# Side-chain edits to a minibinder against a DJ-1/PfpI domain

The target is a DJ-1/PfpI domain-containing protein from Ecdysozoa, possibly represented here by a single domain. Its site comprises a β-strand, neighbouring loops and flanking helices.

Target sequence: MEEVELVQNGSKLMASSAKVGQILQEQESAGRLIAAICAAPIALKSHGIAKNNKVTSHPCVKKEMEDGGYHYSEERVVHDGSVVTSRGPGTAHEFGVKLVEILKGKDKAEEVKKPMILNF

Starting minibinder, 63 residues: QEEIVEEAEVEEGGKSLSMYIFDGFAFLRYRDDDDDVLVIEPSKFRPLLRHLYHFFRHVLIRQ

Predicted structure:
């Protein structure tokens, strides 16, 4: 049982990591948007994406991001260049609204915020 | 065309939104004629993934 779980985890990680890197690198090379929330920003570091950008993340990976040379911010959503990052489930609505703003404009983003009751 | 197992997909009016999981991450991909956006989340937080998927489906696909 545990041997099967270990093989599955290791095989899944190895089989997917190079492909994740390729997908991210293609998105970056095309100048297209990459958005990462919670602990997912560590994938930027793992695959050399958006080096030296201002980023945020879940606090649990702050040190990892800083060690990768990113300019760490504790803002709830950070948009720098073609990359948007955010911190976790508590910032997910703000993260989503920021993406709508980038894709469809500020007027659309404001329309979206009304039913979400986000008047902070 | 998607090669990895898809958890959900919708296509309407020249726009698509899909989500799929591999390598410990969940991917949300929104595409239309002008945009191709890749959103990455940790796969173990399924409620967050599904929340963002439905949010984008409602806002970006439905208009």
């Amino acid at each position: 049982m545990e041997e099967v779980e270990l093989v599955q985890n290791g095989s899944k990680l190895m089989a997917s990591s190079a492909k994740v890197g390729q997908i991210l690198q293609e998105q970056e090379s095309a100048g297209r948007l990459i958005a990462a929330i919670c602990a997912a920003p560590i994938a930027l570091k793992s695959h050399g994406i958006a080096k030296n950008n201002k980023v945020t993340s879940h606090p649990c990976v702050k040190k990892e991001m800083e060690d990768g040379g990113y300019h760490y911010s504790e803002e709830r959503v950070v948009h720098d260049g073609s990359v948007v990052t955010s911190r976790g489930p508590g910032t997910a609505h703000e993260f989503g609204v920021k993406l709508v703003e980038i894709l469809k404009g500020k007027d659309k983003a404001e329309e979206v915020k009304k039913p979400m009751i986000l008047n902070f | 065309q998607e090669e990895i197992v898809e958890e959900a997909e919708v296509e309407e009016g020249g726009k698509s939104l899909s989500m799929y999981i591999f390598d410990g991450f969940a991917f949300l991909r929104y595409r239309d004629d002008d945009d191709d956006v890749l959103v990455i989340e940790p796969s173990k937080f399924r409620p967050l993934l599904r929340h963002l998927y439905h949010f984008f489906r409602h806002v970006l696909i439905r208009q």

All structures and outcomes described here come from computation rather than measurement. Each trial edits the best design so far, called the parent, and every edit is to the binder.

## 1. F45E and R62N

With F45E and R62N, the design is expected to be a stronger binder and becomes the parent. Loop residue Phe45 lies against target Cys38, whereas glutamate finds no steady partner, and position 62 has none before or after. The contacts do not explain the gain.

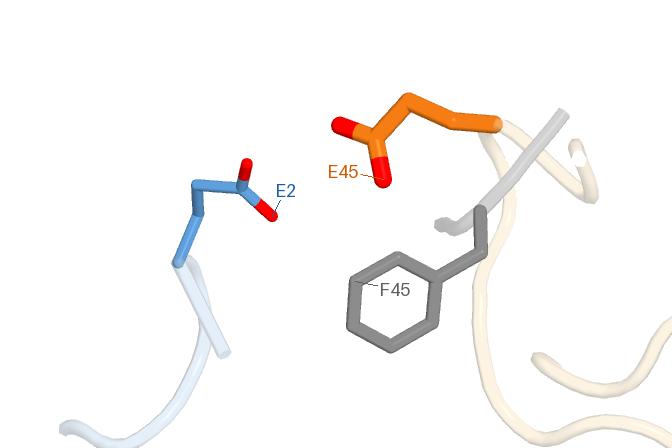
F45E near target Glu2, with the old binder overlaid on the new pose (old side chain gray, new orange, target residues blue). Dashes in these pictures mark polar contacts in a single prediction; the text counts only contacts that most of the models share.

## 2. V39A and L52I

V39A with L52I is expected to bind far more weakly, and no reliable pose emerges. In the parent, Val39 on the fourth strand meets target Ala35 and Phe95, while helical Leu52 grazes Phe95, Gly96 and Leu99. Shrinking one and β-branching the other may disturb their shared hydrophobic patch.

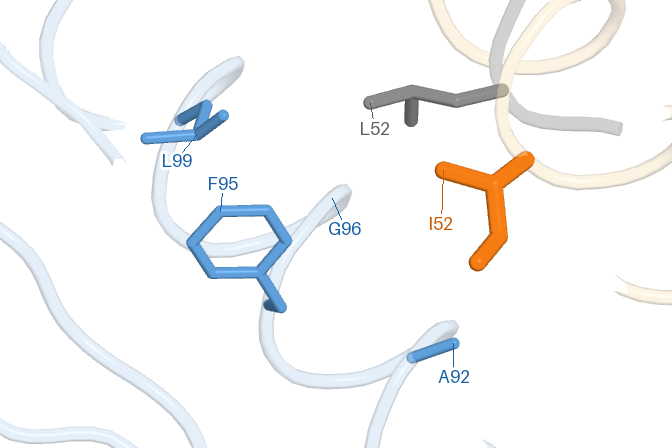
L52I beside target Ala92, Phe95, Gly96 and Leu99.

## 3. F22D, D34W and Q63S

A much weaker binder is expected from F22D, D34W and Q63S. Second-strand Phe22 covers target Lys19 and Val20; aspartate loses both, and the pose shifts. Loop positions 34 and 63 contribute little either way, so the lost nonpolar cover is the likeliest cause.

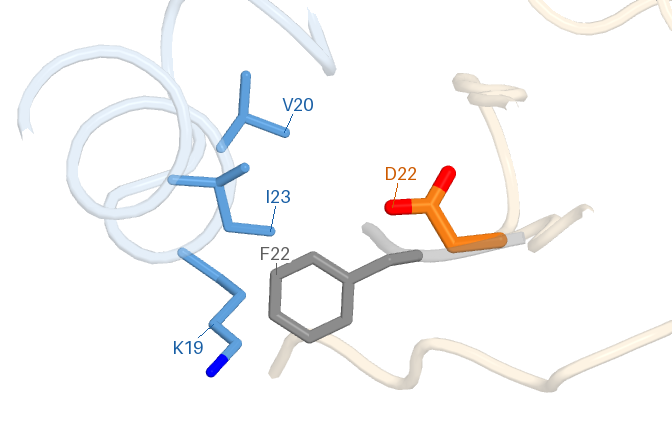
F22D beside target Lys19, Val20 and Ile23.

## 4. E45Q and F55H

E45Q and F55H give what is expected to be a weaker binder. Helical Phe55 spans target Gly96, Val100, Val112 and Met116, but histidine retains only Met116. The smaller, more polar ring probably suits this hydrophobic hollow poorly. Position 45 remains without a steady contact.

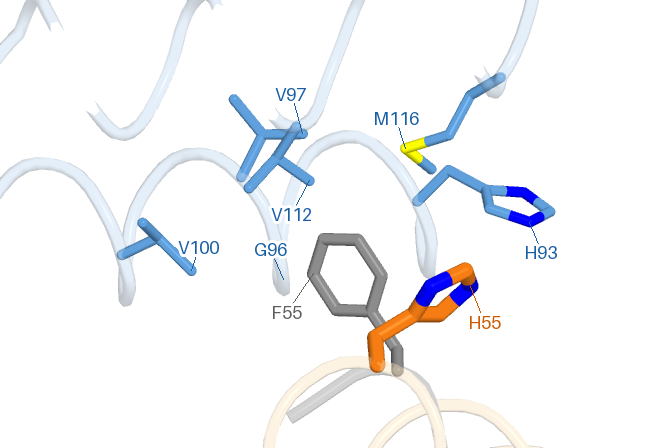
F55H among target Gly96, Val100, Val112 and Met116.

## 5. V37L and Q63N

Predicted binding is essentially unchanged by V37L and Q63N, and neither is kept. On the fourth strand, Leu37 adds target Leu99 to valine's contacts with Leu33 and Leu103. Elsewhere, binder Phe56 gains target Val100 while binder Phe25 loses Ala43. Position 63 still only brushes target Lys108.

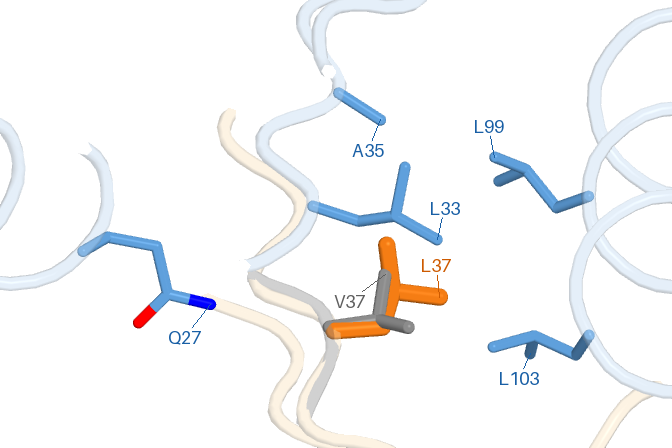
V37L beside target Leu33, Leu99 and Leu103.

## 6. L38W, P42Y and V59R

Together, L38W, P42Y and V59R are expected to make a far weaker binder. Trp38 keeps the backbone pairing with target Leu33 and Ala35 and reaches Ile23, but binder Asp36 loses a hydrogen bond to Gln27. Tyr42 trades proline's seat on target Ala39 and Ala40 for Gly10, while Arg59 preserves valine's contacts. Extra bulk along the fourth strand may be responsible.

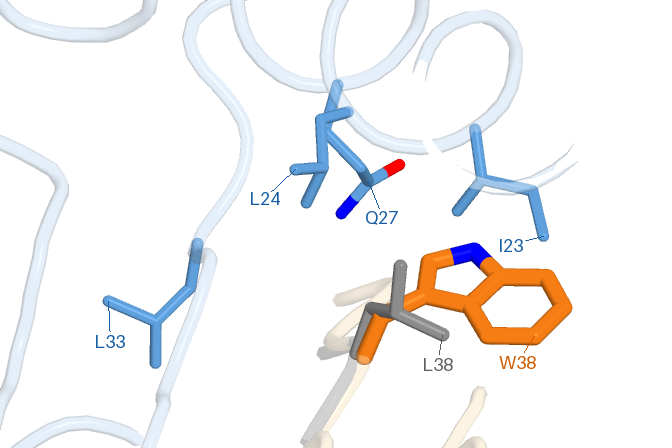
L38W beside target Ile23, Leu24, Gln27 and Leu33.

## 7. D23T and D36W

The design carrying D23T and D36W is expected to be a much weaker binder. Asp36, on the fourth strand, hydrogen-bonds to target Gln27; tryptophan merely rests against Gln27 and Arg32. Loop residue 23 leaves target Ser16, and the pose shifts. Losing a polar anchor plausibly contributes.

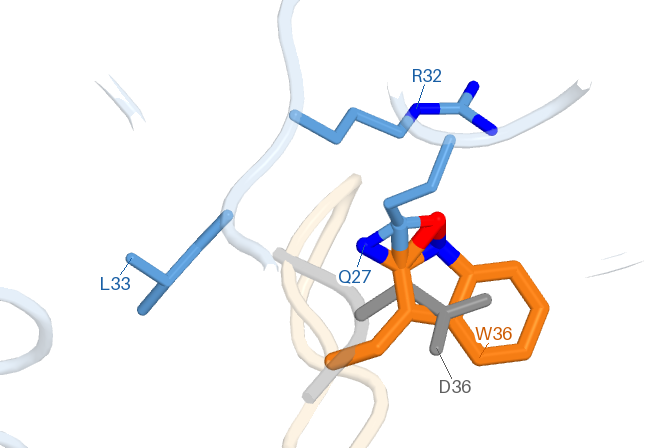
D36W near target Gln27, Arg32 and Leu33, with the old binder overlaid on the new pose.

## 8. H51F and F55L

H51F with F55L is expected to bind about as well as the parent, which stays. In the helix, Phe51 reaches target His93 and Met116, where histidine has no steady contact. Leu55 gives up Met116 but holds Gly96, Val100 and Val112, so gain and loss may cancel.

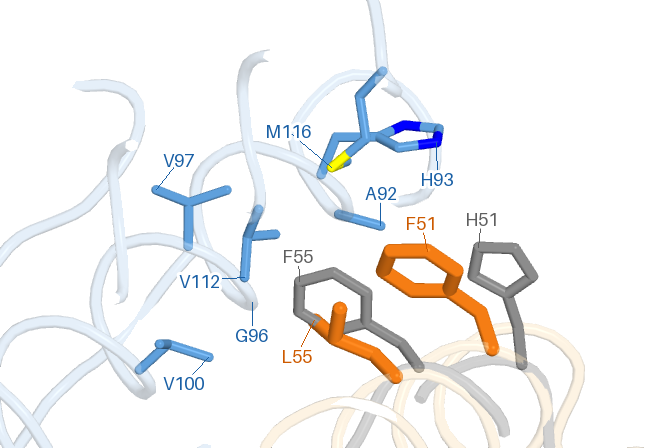
H51F and F55L beside target His93, Gly96, Val100, Val112 and Met116.

## 9. F27S and D36N

No real change in binding is expected from F27S and D36N, and they are not retained. Asn36 preserves the hydrogen bonds to target Gln27 and the contact with Arg32, suggesting that polarity matters more than charge here. Third-strand Ser27 loses target Val20, while binder Ile40 gains Leu24.

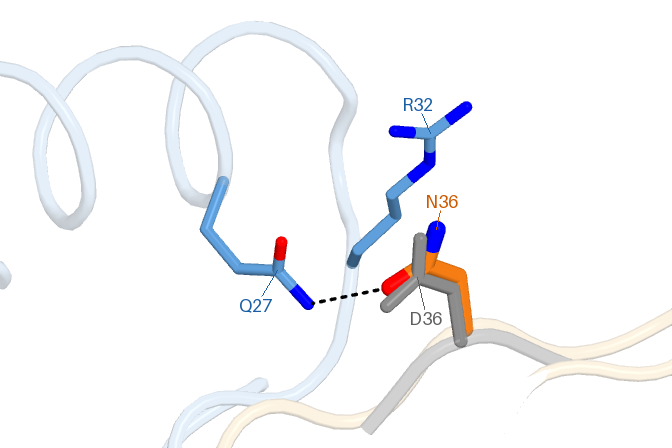
D36N beside target Gln27 and Arg32.

## 10. L38S and I40L

L38S and I40L yield a design expected to be a far weaker binder, with no dependable pose. The parent's Leu38 and Ile40 pair through their backbones with target Leu33, Ala35 and Ile37, while packing against Gln27, Ala36 and Ala40. Serine removes nonpolar bulk and leucine removes strand-favoring β-branching; either could undermine the pairing.

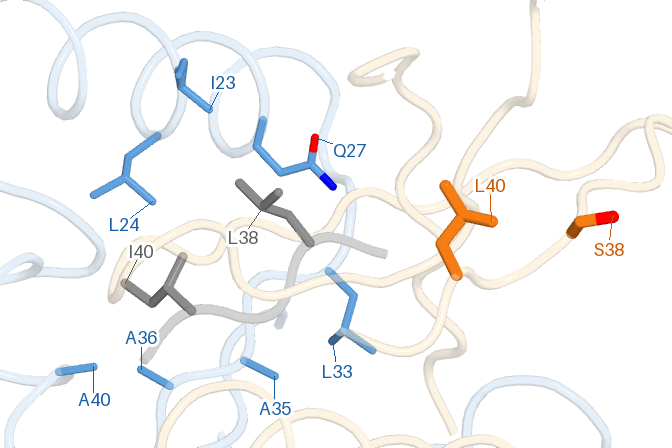
L38S and I40L near target Gln27, Leu33, Ala35 and Ala40, with the variant overlaid on the earlier pose.

## 11. Y30S and D36P

Far weaker binding is expected with Y30S and D36P, and the pose is uncertain. Serine removes the third-strand ring that rests on target Leu103. Proline lacks both a backbone NH and a polar side chain, so it probably cannot reproduce Asp36's hydrogen bonding to target Gln27.

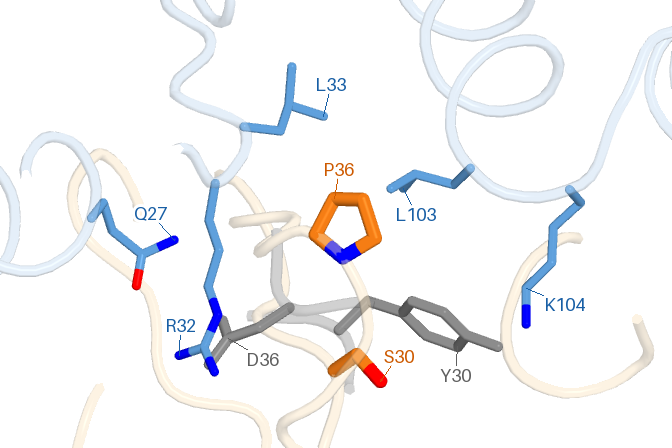
Y30S and D36P near target Gln27, Arg32, Leu103 and Lys104.

## 12. E2H, V37L and L48I

Combining E2H, V37L and L48I is expected to give a stronger binder, and all are carried forward. Helical Ile48 keeps target Ile37 and Pro89 and adds Gly88 and Ala92. Leu37 again reaches target Leu99, His2 skims Ser16, and binder Asp23 gains a hydrogen bond to Ser17. Since V37L brings no net gain in trial 5, the fuller packing at 48 is a plausible, though unisolated, contributor.

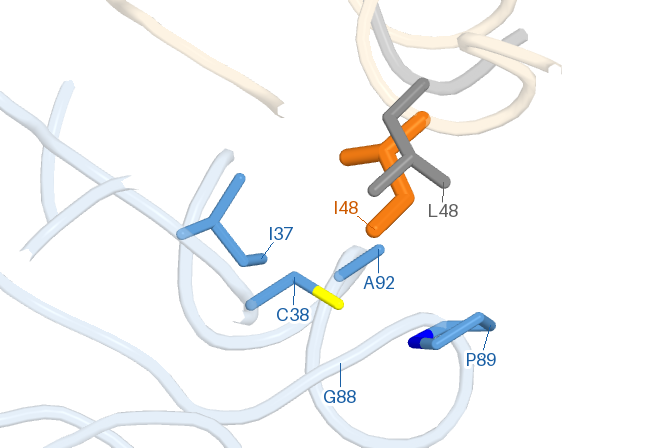
L48I among target Ile37, Gly88, Pro89 and Ala92.

## 13. F22L and L37R

After F22L and L37R, the design is expected to be a much weaker binder and cannot be placed reliably. Arginine brings a charge to the position enclosed by target Leu33, Leu99 and Leu103, a likely penalty. Leucine at 22 preserves the nonpolar character that suits target Val20.

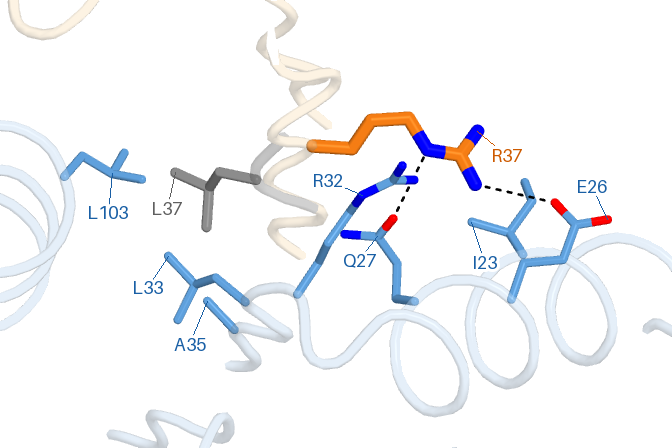
L37R near target Gln27, Leu33, Ala35 and Leu103.

## 14. L52M and V59M

A weaker binder is expected from L52M and V59M. Met52 adds target Leu99 to Phe95, and Met59 keeps Val112 while its backbone hydrogen-bonds to Lys108. However, binder Phe55 loses target Val100, so the longer, flexible side chains may unsettle the helix's fit.

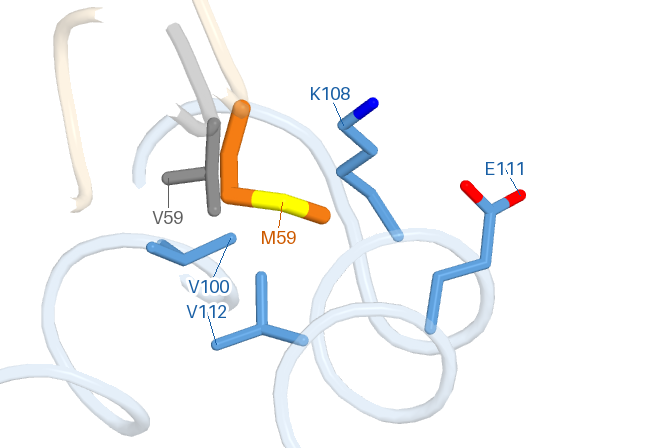
V59M beside target Val100, Lys108, Glu111 and Val112.

## 15. V39F and P42W

V39F with P42W is expected to be a weaker binder. Phe39 adds target Ile37 to valine's contacts, while Trp42 keeps Ala39 but exchanges Cys38 and Ala40 for Gly10. Between them, binder Ile40 loses its backbone pairing with target Ile37, suggesting that large rings pry the strands apart.

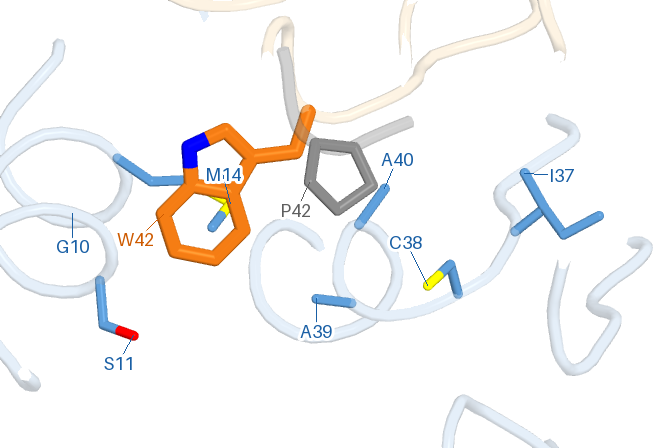
P42W near target Gly10, Cys38, Ala39 and Ala40.

## 16. H2R and L38R

With H2R and L38R, a far weaker binder is expected. Arg38 loses leucine's packing on target Gln27 and the backbone pairing with Leu33 and Ala35, and the pose shifts. Arg2 only grazes target Leu13, so the disrupted pairing is the more probable cause.

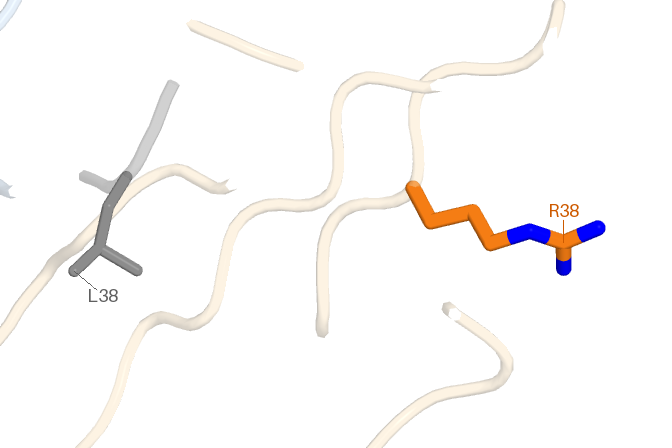
L38R, with the old binder overlaid on the new pose and no target residue close enough to draw.

## 17. F22L and H51F

The pair F22L and H51F is expected to make a stronger binder and becomes the parent. Leu22 contacts target Lys19 as well as Val20. Phe51 gives up a hydrogen bond to target His93 but packs against both it and Ala92. Broader nonpolar contact at either position could explain the gain, which also points to L37R as the main liability in trial 13.

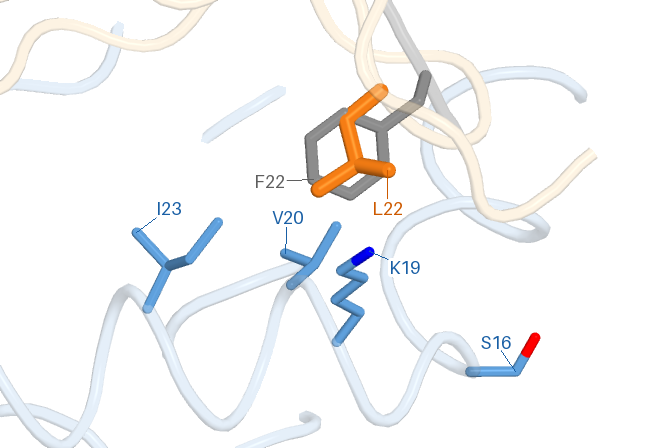
F22L beside target Ser16, Lys19, Val20 and Ile23.

## 18. Y20F and F55L

Y20F and F55L are expected to leave a weaker binder. Second-strand residue 20 loses a marginal contact with target Ile23. Leu55 retains only target Gly96, releasing Val100, Val112 and Met116, although binder Phe51 picks up Met116. Leucine seems to fill this hollow less dependably than phenylalanine, holding more of it in trial 8 than here.

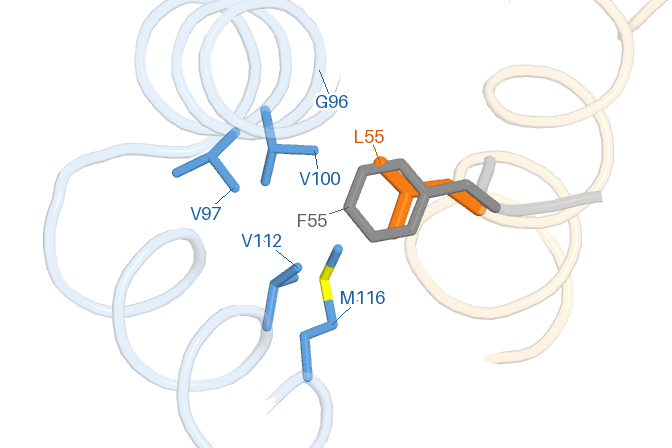
F55L among target Gly96, Val100, Val112 and Met116.

## What the target asks of a binder

The best design comes from trial 17 and carries E2H, F22L, L37V's reverse (V37L), F45E, L48I, H51F and R62N. It is expected to be a far stronger binder than the start, and its interface is modelled with confidence.

Final sequence: QHEIVEEAEVEEGGKSLSMYILDGFAFLRYRDDDDDLLVIEPSKERPILRFLYHFFRHVLINQ

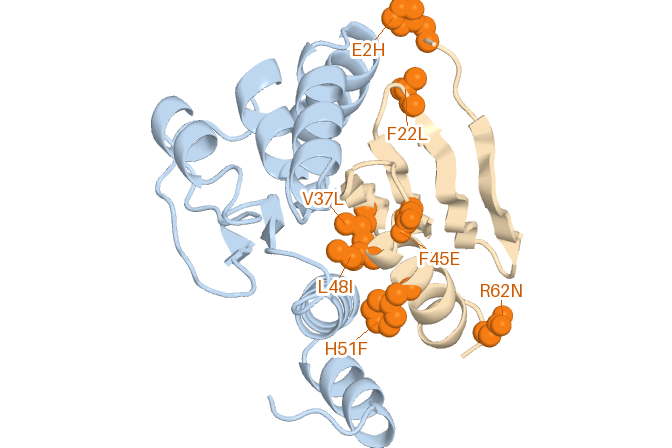
The final complex, with the target pale blue, the binder pale orange and side chains differing from the start as orange spheres.

The predictions favor a binder whose strand, residues 36 to 40, pairs with target Leu33 to Ile37. Position 36 suits aspartate or asparagine for hydrogen bonding to target Gln27, and 37 suits leucine or valine against the target's leucines. Leu38, Val39, Ile40 and Pro42 are best retained, as every design altering them is predicted to bind more weakly, though always with accompanying edits.

On the binder's helix, the predictions favor Ile48 by target Pro89, Phe51 by His93, Leu52 on Phe95, Phe55 in the hollow bounded by Val100 and Met116, and Val59 on Val112. Position 22 suits a nonpolar side chain over target Val20, and the binder's Asp32 and Asp35 supply salt bridges to Lys104.

The changes to avoid, on these predictions, are charge at 22, 37 or 38, proline or tryptophan at 36, histidine at 55, and large rings at 38, 39 or 42. Added contacts appear to help only while the strand pairing and helix packing stay intact.